# Mutating a minibinder against a DUF2642 domain-containing protein

The target is a DUF2642 domain-containing protein from Anaerobacillus.

Target sequence: MNPLKKLKENSTSVSLELKIPYRGLTSVYGTILDIDEEKHSLLFYTVDFHVVEHFNLKDIDHITAGNQILSFIFVKD

Starting binder: SPGGVEIMIASNLKAGFILVVMVKKDRKALERLAKAAKKILGKDFKSYRKGRKYVFYVFVRRDAATLRRLHREVKEELKRLA

Predicted structure:
Amino acid sequence: MNPLKKLKENSTSVSLELKIPYRGLTSVYGTILDIDEEKHSLLFYTVDFHVVEHFNLKDIDHITAGNQILSFIFVKD
Amino acid sequence: SPGGVEIMIASNLKAGFILVVMVKKDRKALERLAKAAKKILGKDFKSYRKGRKYVFYVFVRRDAATLRRLHREVKEELKRLA
Repeated sequence: MNPLKKLKENSTSVSLELKIPYRGLTSVYGTILDIDEEKHSLLFYTVDFHVVEHFNLKDIDHITAGNQILSFIFVKD
Repeated sequence: SPGGVEIMIASNLKAGFILVVMVKKDRKALERLAKAAKKILGKDFKSYRKGRKYVFYVFVRRDAATLRRLHREVKEELKRLA
């Protein structure tokens, strides 16, 4: 079960709602180009700035795509 | 564990569900998290072992307005406890 993978595979446009602003925005719109499952990071094309950027999932509060809401929580051992 | 995602909360407002999945080696930690999430979601988690880790999950159906509230509340509670 990996709804994040589906968003990438379908090239679905999503909003990343960030814990810390990126270039002055707390909501960054674009598409997921790749997912690093080991490092829990996204290679992401930003429509707002027309650049490819890396985002760590720990820095994302939630992701929205139409009617879908995804949140990820990292817990230390 | 090098920065792994241990809790995922996924809601689909159109299909009308919220899914919470939690994965950890420490079963007792998962039981505490599940107890707290049950107070919000109103439903018991199911569990199984996957290798050296335990997987706890729950699937709850509600209308869109309720799902937005539940998603936020569950996220904040599990963040606080994590």

All structures and binding changes described here are computed predictions, not measurements.

Step 1. I9Y, H71Y and K79V together bring a large predicted loss of binding. In the starting design, Ile9 on the binder's first strand pairs its backbone with target Ser71. On the second helix, His71 hydrogen-bonds to that serine and packs on target Ile69, while Lys79 rests on target Ile73. The variant has no reliable pose. The tyrosines may crowd the interface, but no single mutation can be blamed. The starting design remains the current lead.

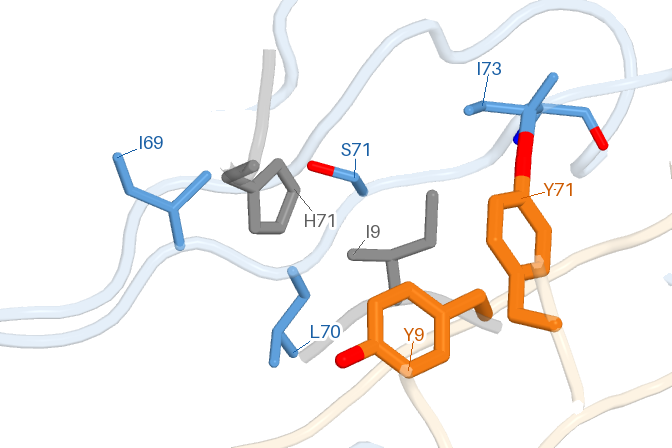
I9Y and H71Y near target Ile69, Ser71 and Ile73, with old side chains gray, new ones orange and target residues blue. Dashes in these pictures mark polar contacts in a single prediction; a bond that most other predictions lack is treated as absent in the text.

Step 2. If N12Y were made, binding would probably be little changed. Binder Asn12, on the first strand, only grazes target Asn67 and Gln68. Tyrosine packs on Gln68, but a ring against this polar side chain seems to add little, and the mutation is not kept.

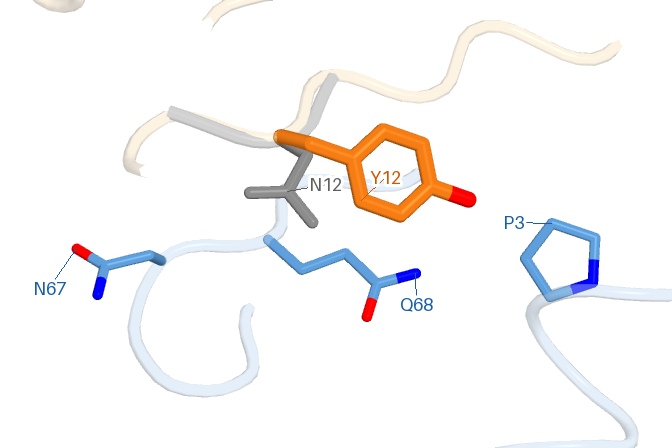
N12Y beside target Asn67 and Gln68.

Step 3. The I7E variant is predicted to bind far worse. Binder Ile7 meets target Ile73 through both backbone hydrogen bonding and side-chain packing. With glutamate, no dependable complex emerges, probably because a charge is costly to bury against a hydrophobic neighbor. Ile7 stays.

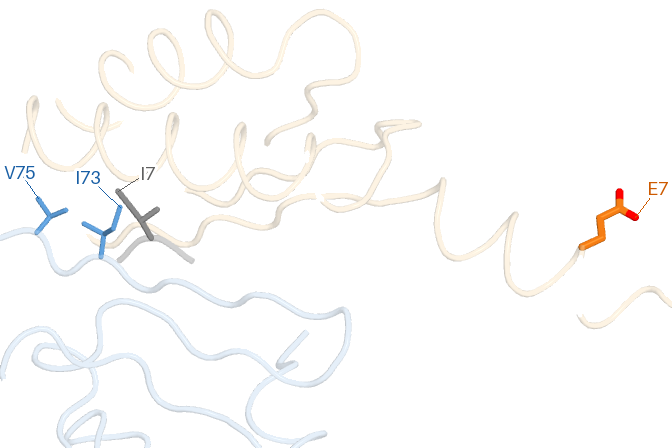
I7E, overlaid on the earlier pose, with target Ile73 and Val75.

Step 4. With V5L, E6D and A10E, all on the first strand, the binder is expected to hold the target more firmly. Leu5 keeps valine's contacts with target Phe72 and Phe74 and also reaches Met1. Asp6 trades a backbone pairing with target Ile73 for a hydrogen bond to the Val75 backbone. Where Ala10 hardly touched the target, Glu10 packs on its Pro3 and Leu70 and hydrogen-bonds to its Gln68. Binder Lys24 also gains a salt bridge to target Asp77. This variant becomes the current lead.

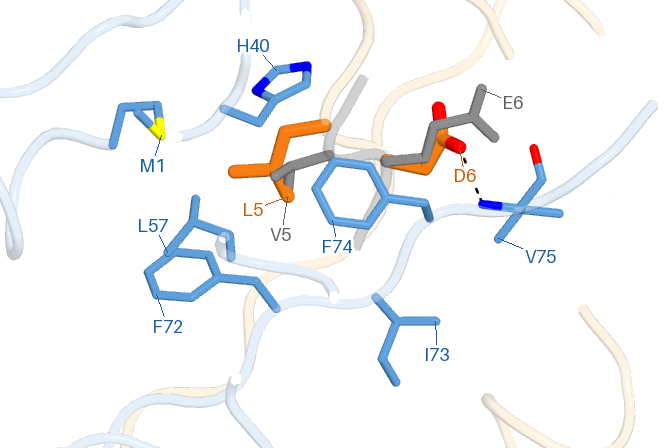
V5L and E6D near target Met1, Phe72, Phe74 and Val75.

Step 5. Adding G4A, K24L and K75I gives a weaker predicted binder. Gly4, in a loop, had a backbone hydrogen bond to target His40 that alanine lacks. On the second strand, Leu24 packs on target Val75 but gives up lysine's hydrogen bond there and its salt bridge to Asp77. On the second helix, Ile75 gains target Ile73 and loses the bridge to Asp61. The new packing apparently fails to repay the lost polar contacts, so the lead is unchanged.

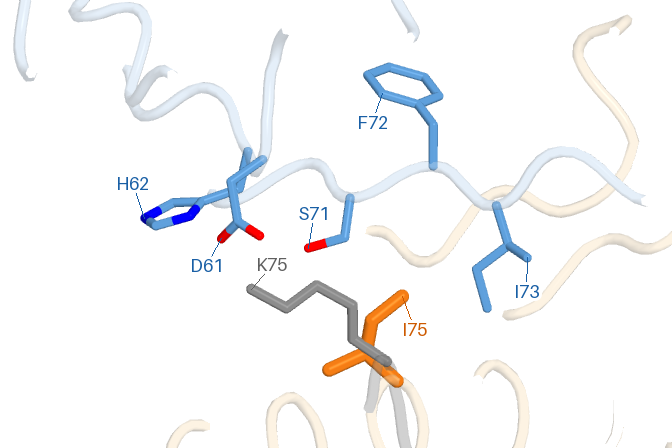
K75I among target Asp61, Ser71 and Ile73.

Step 6. E76D has no clear effect on predicted complex formation. Binder Glu76, on the second helix, lies near the like charge of target Asp61, and the shorter aspartate withdraws from it. Binder Lys79, however, loses its contacts with target Asp61 and Ile73, which may cancel any relief. Glu76 is retained.

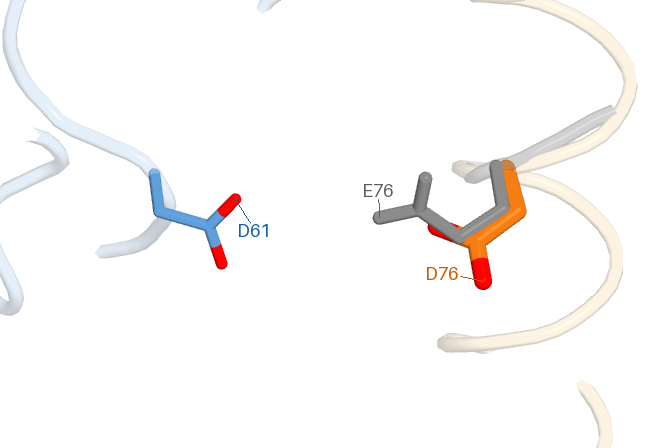
E76D and target Asp61.

Step 7. If N12K, K75L and A82K were introduced, binding would probably be severely compromised. In the current lead, Asn12 brushes target Asn67, Lys75 forms a salt bridge with target Asp61, and the terminal Ala82 packs on target Val75. The variant finds no convincing pose and is dropped. Removing the bridge while placing a charge beside a valine could be responsible, though the effects cannot be separated.

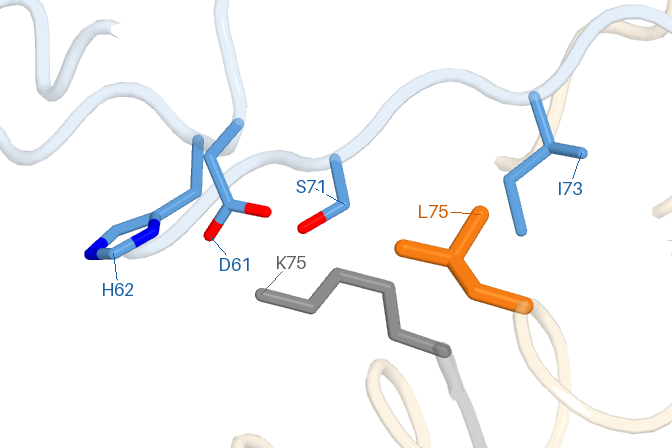
K75L, overlaid on the earlier pose, with target Asp61, Ser71 and Ile73.

Step 8. The variant combining I7A, K14A and H71Y binds far worse in the prediction, with no trustworthy pose. Alanines trim away side chains that packed on the target, Ile7 on Ile73 and Val75, and the loop residue Lys14 on Asn67. Tyrosine again displaces the histidine that bonds to target Ser71. H71Y is shared with step 1, which makes it suspect without proving it harmful. None is kept.

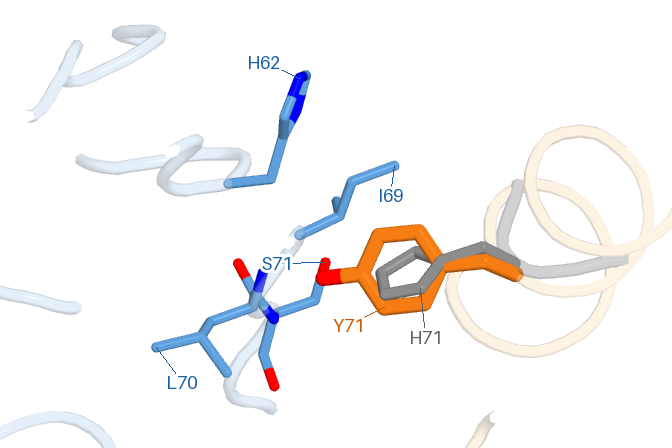
H71Y, overlaid on the earlier pose, with target Ile69, Leu70 and Ser71.

Step 9. As a variant of the current lead, L5V with D6E and L70F is predicted to be about equally effective. Val5 loses target Met1, Glu6 regains the pairing with target Ile73 but nears the like charge of Asp77, and binder position 70, on the second helix, makes no lasting contact either way. Since this undoes two mutations from step 4, A10E is the likeliest source of that gain. The lead stays as it is.

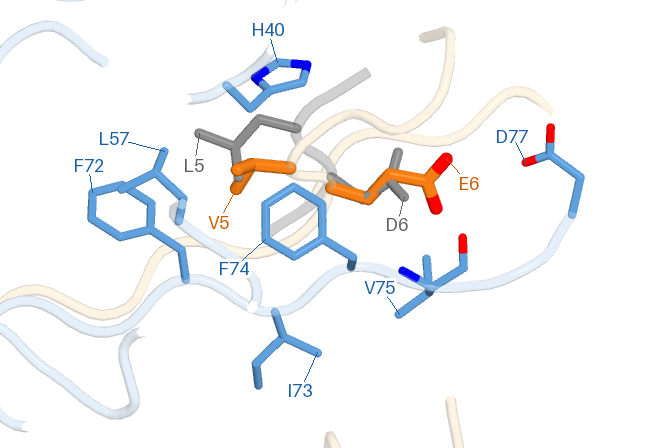
L5V and D6E near target Phe72, Phe74, Val75 and Asp77.

Step 10. With I7V, the modelled binder holds the target about as firmly. Valine loses touch with target Val75 but preserves both backbone pairing and packing with Ile73. Set beside step 3, this suggests that a branched hydrophobic residue matters more here than its exact length. Ile7 remains.

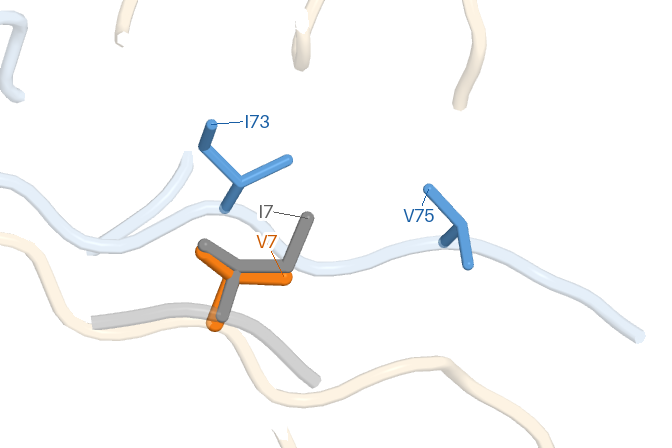
I7V against target Ile73 and Val75.

Step 11. G4R, I9Q and H71Q cause a steep predicted drop in complex formation, leaving no credible pose. Arginine replaces the flexible glycine bonded to target His40, while the glutamines replace Ile9 and His71, which both contact target Ser71. Any of these could upset the fit, and all are discarded.

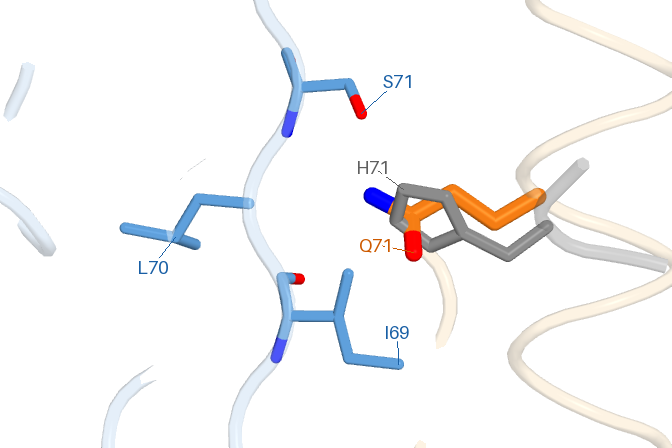
H71Q, overlaid on the earlier pose, with target Ile69, Leu70 and Ser71.

Step 12. If L5W were made, binding would probably stay much the same. Tryptophan packs on target Phe72 and Phe74, as leucine and valine do, and misses Met1. This aromatic patch seems to accept hydrophobic partners of quite different sizes without rewarding bulk. Leu5 is kept.

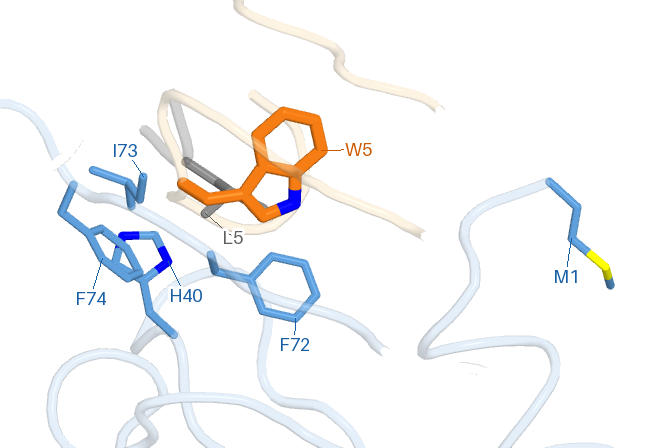
L5W near target Met1, Phe72 and Phe74.

Step 13. The variant carrying E10R, L33F and R68Q is expected to bind less well. Arg10 retains the contacts with target Gln68 and Leu70 but loses Pro3. Phe33, on the first helix, packs on target Val75, which leucine only skimmed, and Gln68 on the binder's second helix stays as marginal to target Ile69 as arginine was. The change at position 10 is a plausible cause, though not isolated. The lead stands.

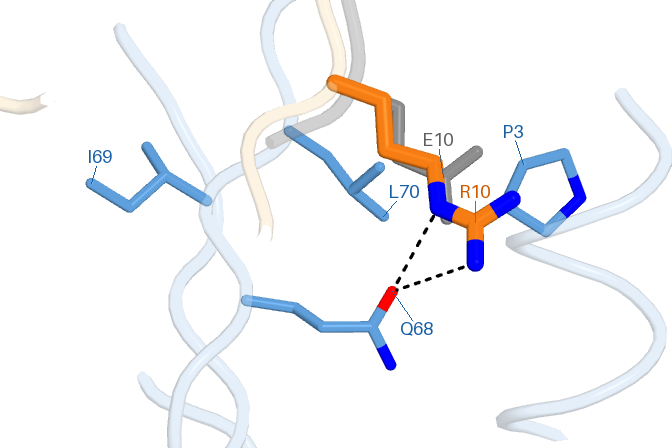
E10R with target Pro3, Gln68 and Leu70.

Step 14. D6V, E10I and L78Y together make a weaker binder in the model. Val6 packs on target His40 and Phe74 but loses the hydrogen bond to the Val75 backbone. Ile10 keeps target Pro3 while losing Leu70 and Gln68, and binder Lys24 loses its salt bridge. Tyr78, on the second helix, packs more fully on target Ile73 than leucine did. As in step 5, new packing seems a poor exchange for these polar contacts, and the variant is set aside.

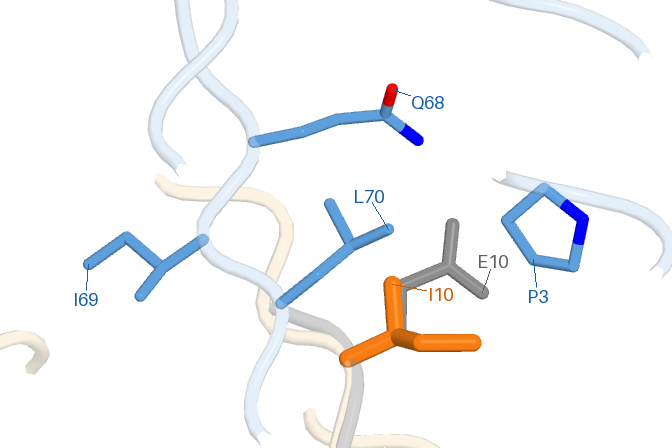
E10I with target Pro3, Gln68 and Leu70.

Step 15. With I9N, the binder is predicted to grip the target far less firmly, and its pose becomes uncertain. Ile9 pairs with and packs on target Ser71. Isoleucine favors strand geometry and can support the binder's core, so asparagine may undermine the pairing strand itself. This also fits the losses in the tyrosine and glutamine variants. Ile9 stays.

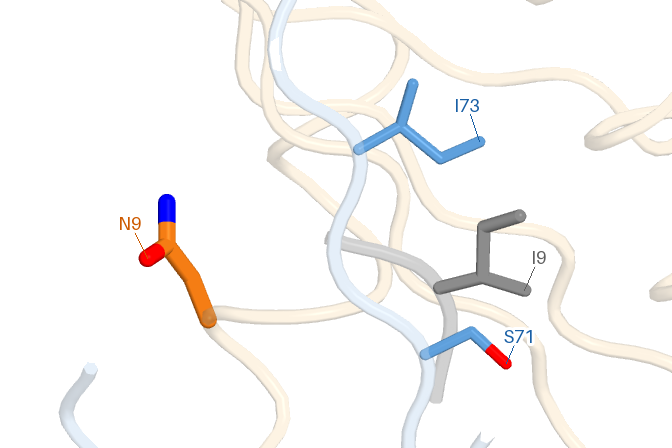
I9N, overlaid on the earlier pose, with target Ser71 and Ile73.

Step 16. L70Y, K75F and A82V produce a predicted gain in binding. Binder Phe75 gives up lysine's salt bridge but spreads over target Asp61, His62, Ser71 and Ile73. Val82 packs on target Val75 as alanine did, and Tyr70, like leucine, has no steady target contact. The broad ring may supply packing that isoleucine and leucine could not, although it is not tested alone here. All three mutations enter the current lead.

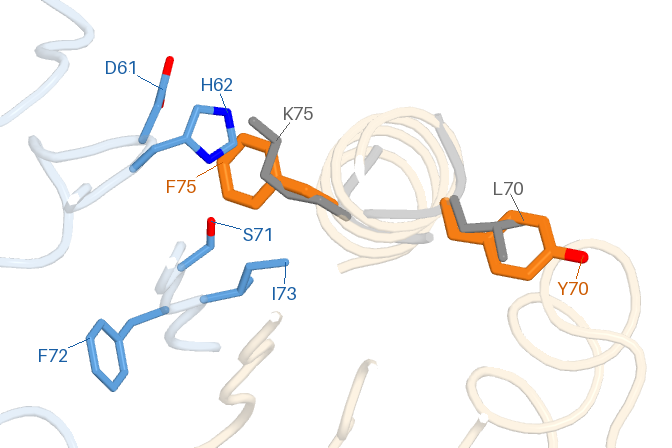
K75F and L70Y, with target Asp61, His62, Ser71 and Ile73.

Step 17. If L19K were made, binding would probably be greatly improved. Neither leucine nor lysine at this second-strand position steadily touches the target, so direct contacts do not explain the result. Elsewhere, binder Asp6 gains a hydrogen bond to target His40, Arg72 a salt bridge to target Asp61, and Lys79 packing on target Ile73, while Phe75 leaves target Asp61 and His62. The binder may be settling differently. This variant becomes the current lead.

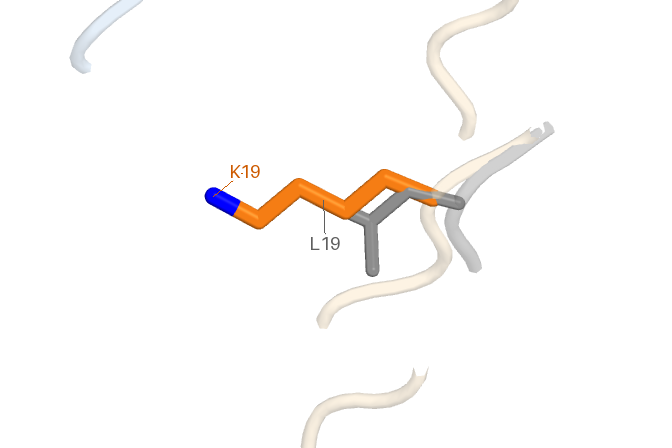
L19K, with no target residue close enough to be drawn.

Step 18. The F75V variant shows weaker predicted binding. Binder Phe75 packs on target Ser71 and Ile73, which valine scarcely reaches. The new links from Asp6 and Arg72 also vanish, although binder Lys79 gains a bridge to target Asp61. This single mutation supports the idea that the ring fills space a smaller side chain cannot. Phe75 is retained.

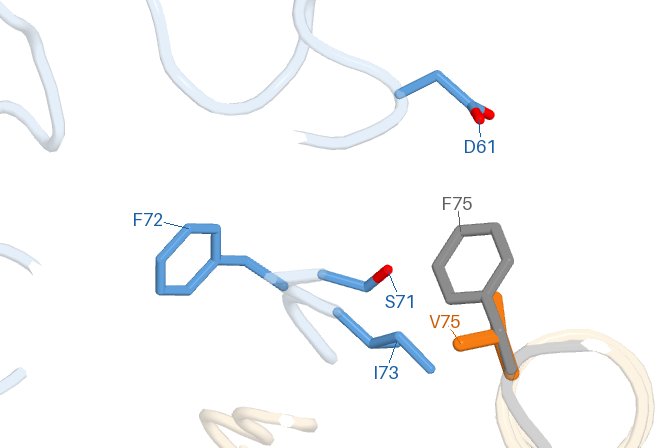
F75V near target Asp61, Ser71 and Ile73.

Step 19. Relative to the current lead, E10K is a weaker predicted binder. Lysine still packs on target Leu70 but loses Pro3 and the hydrogen bond to Gln68. As with arginine and isoleucine, only part of glutamate's contact pattern survives, suggesting that its reach and its hydrogen bonding both matter. Glu10 stays.

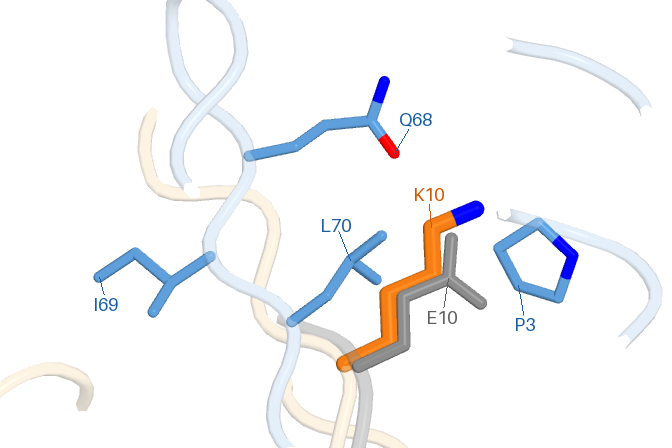
E10K with target Pro3, Gln68 and Leu70.

The best design is the lead from step 17, carrying V5L, E6D, A10E, L19K, L70Y, K75F and A82V. It is predicted to bind far better than the starting design, with a confidently modelled interface.

Final binder: SPGGLDIMIESNLKAGFIKVVMVKKDRKALERLAKAAKKILGKDFKSYRKGRKYVFYVFVRRDAATLRRYHREVFEELKRLV

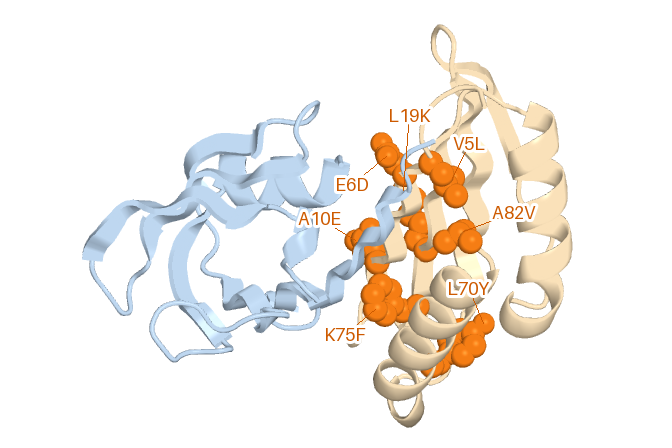
The final complex, with the target pale blue, the binder pale orange and side chains that differ from the start as orange spheres.

The predictions favor a binder whose first strand pairs with the target's backbone from Asn67 to Val75. Along that strand, they favor isoleucine or valine at position 7, isoleucine at 9, and glutamate at 10 to reach target Pro3, Gln68 and Leu70. Position 5 accepts hydrophobic residues of varied size. On the second helix, they favor phenylalanine at 75 over target Ser71 and Ile73, and keeping His71, although that histidine is never changed alone. Lysine is strongly favored over leucine at 19, apparently for indirect reasons.

Polar contacts complete the modelled interface, with binder Asp6 meeting target His40, Lys24 meeting target Asp77, and Arg72 meeting target Asp61. The predictions argue against a negative charge at 7, a polar residue at 9, a positive charge at 10 and shrinking the ring at 75, and they offer no reward for extra bulk at 5 or 12.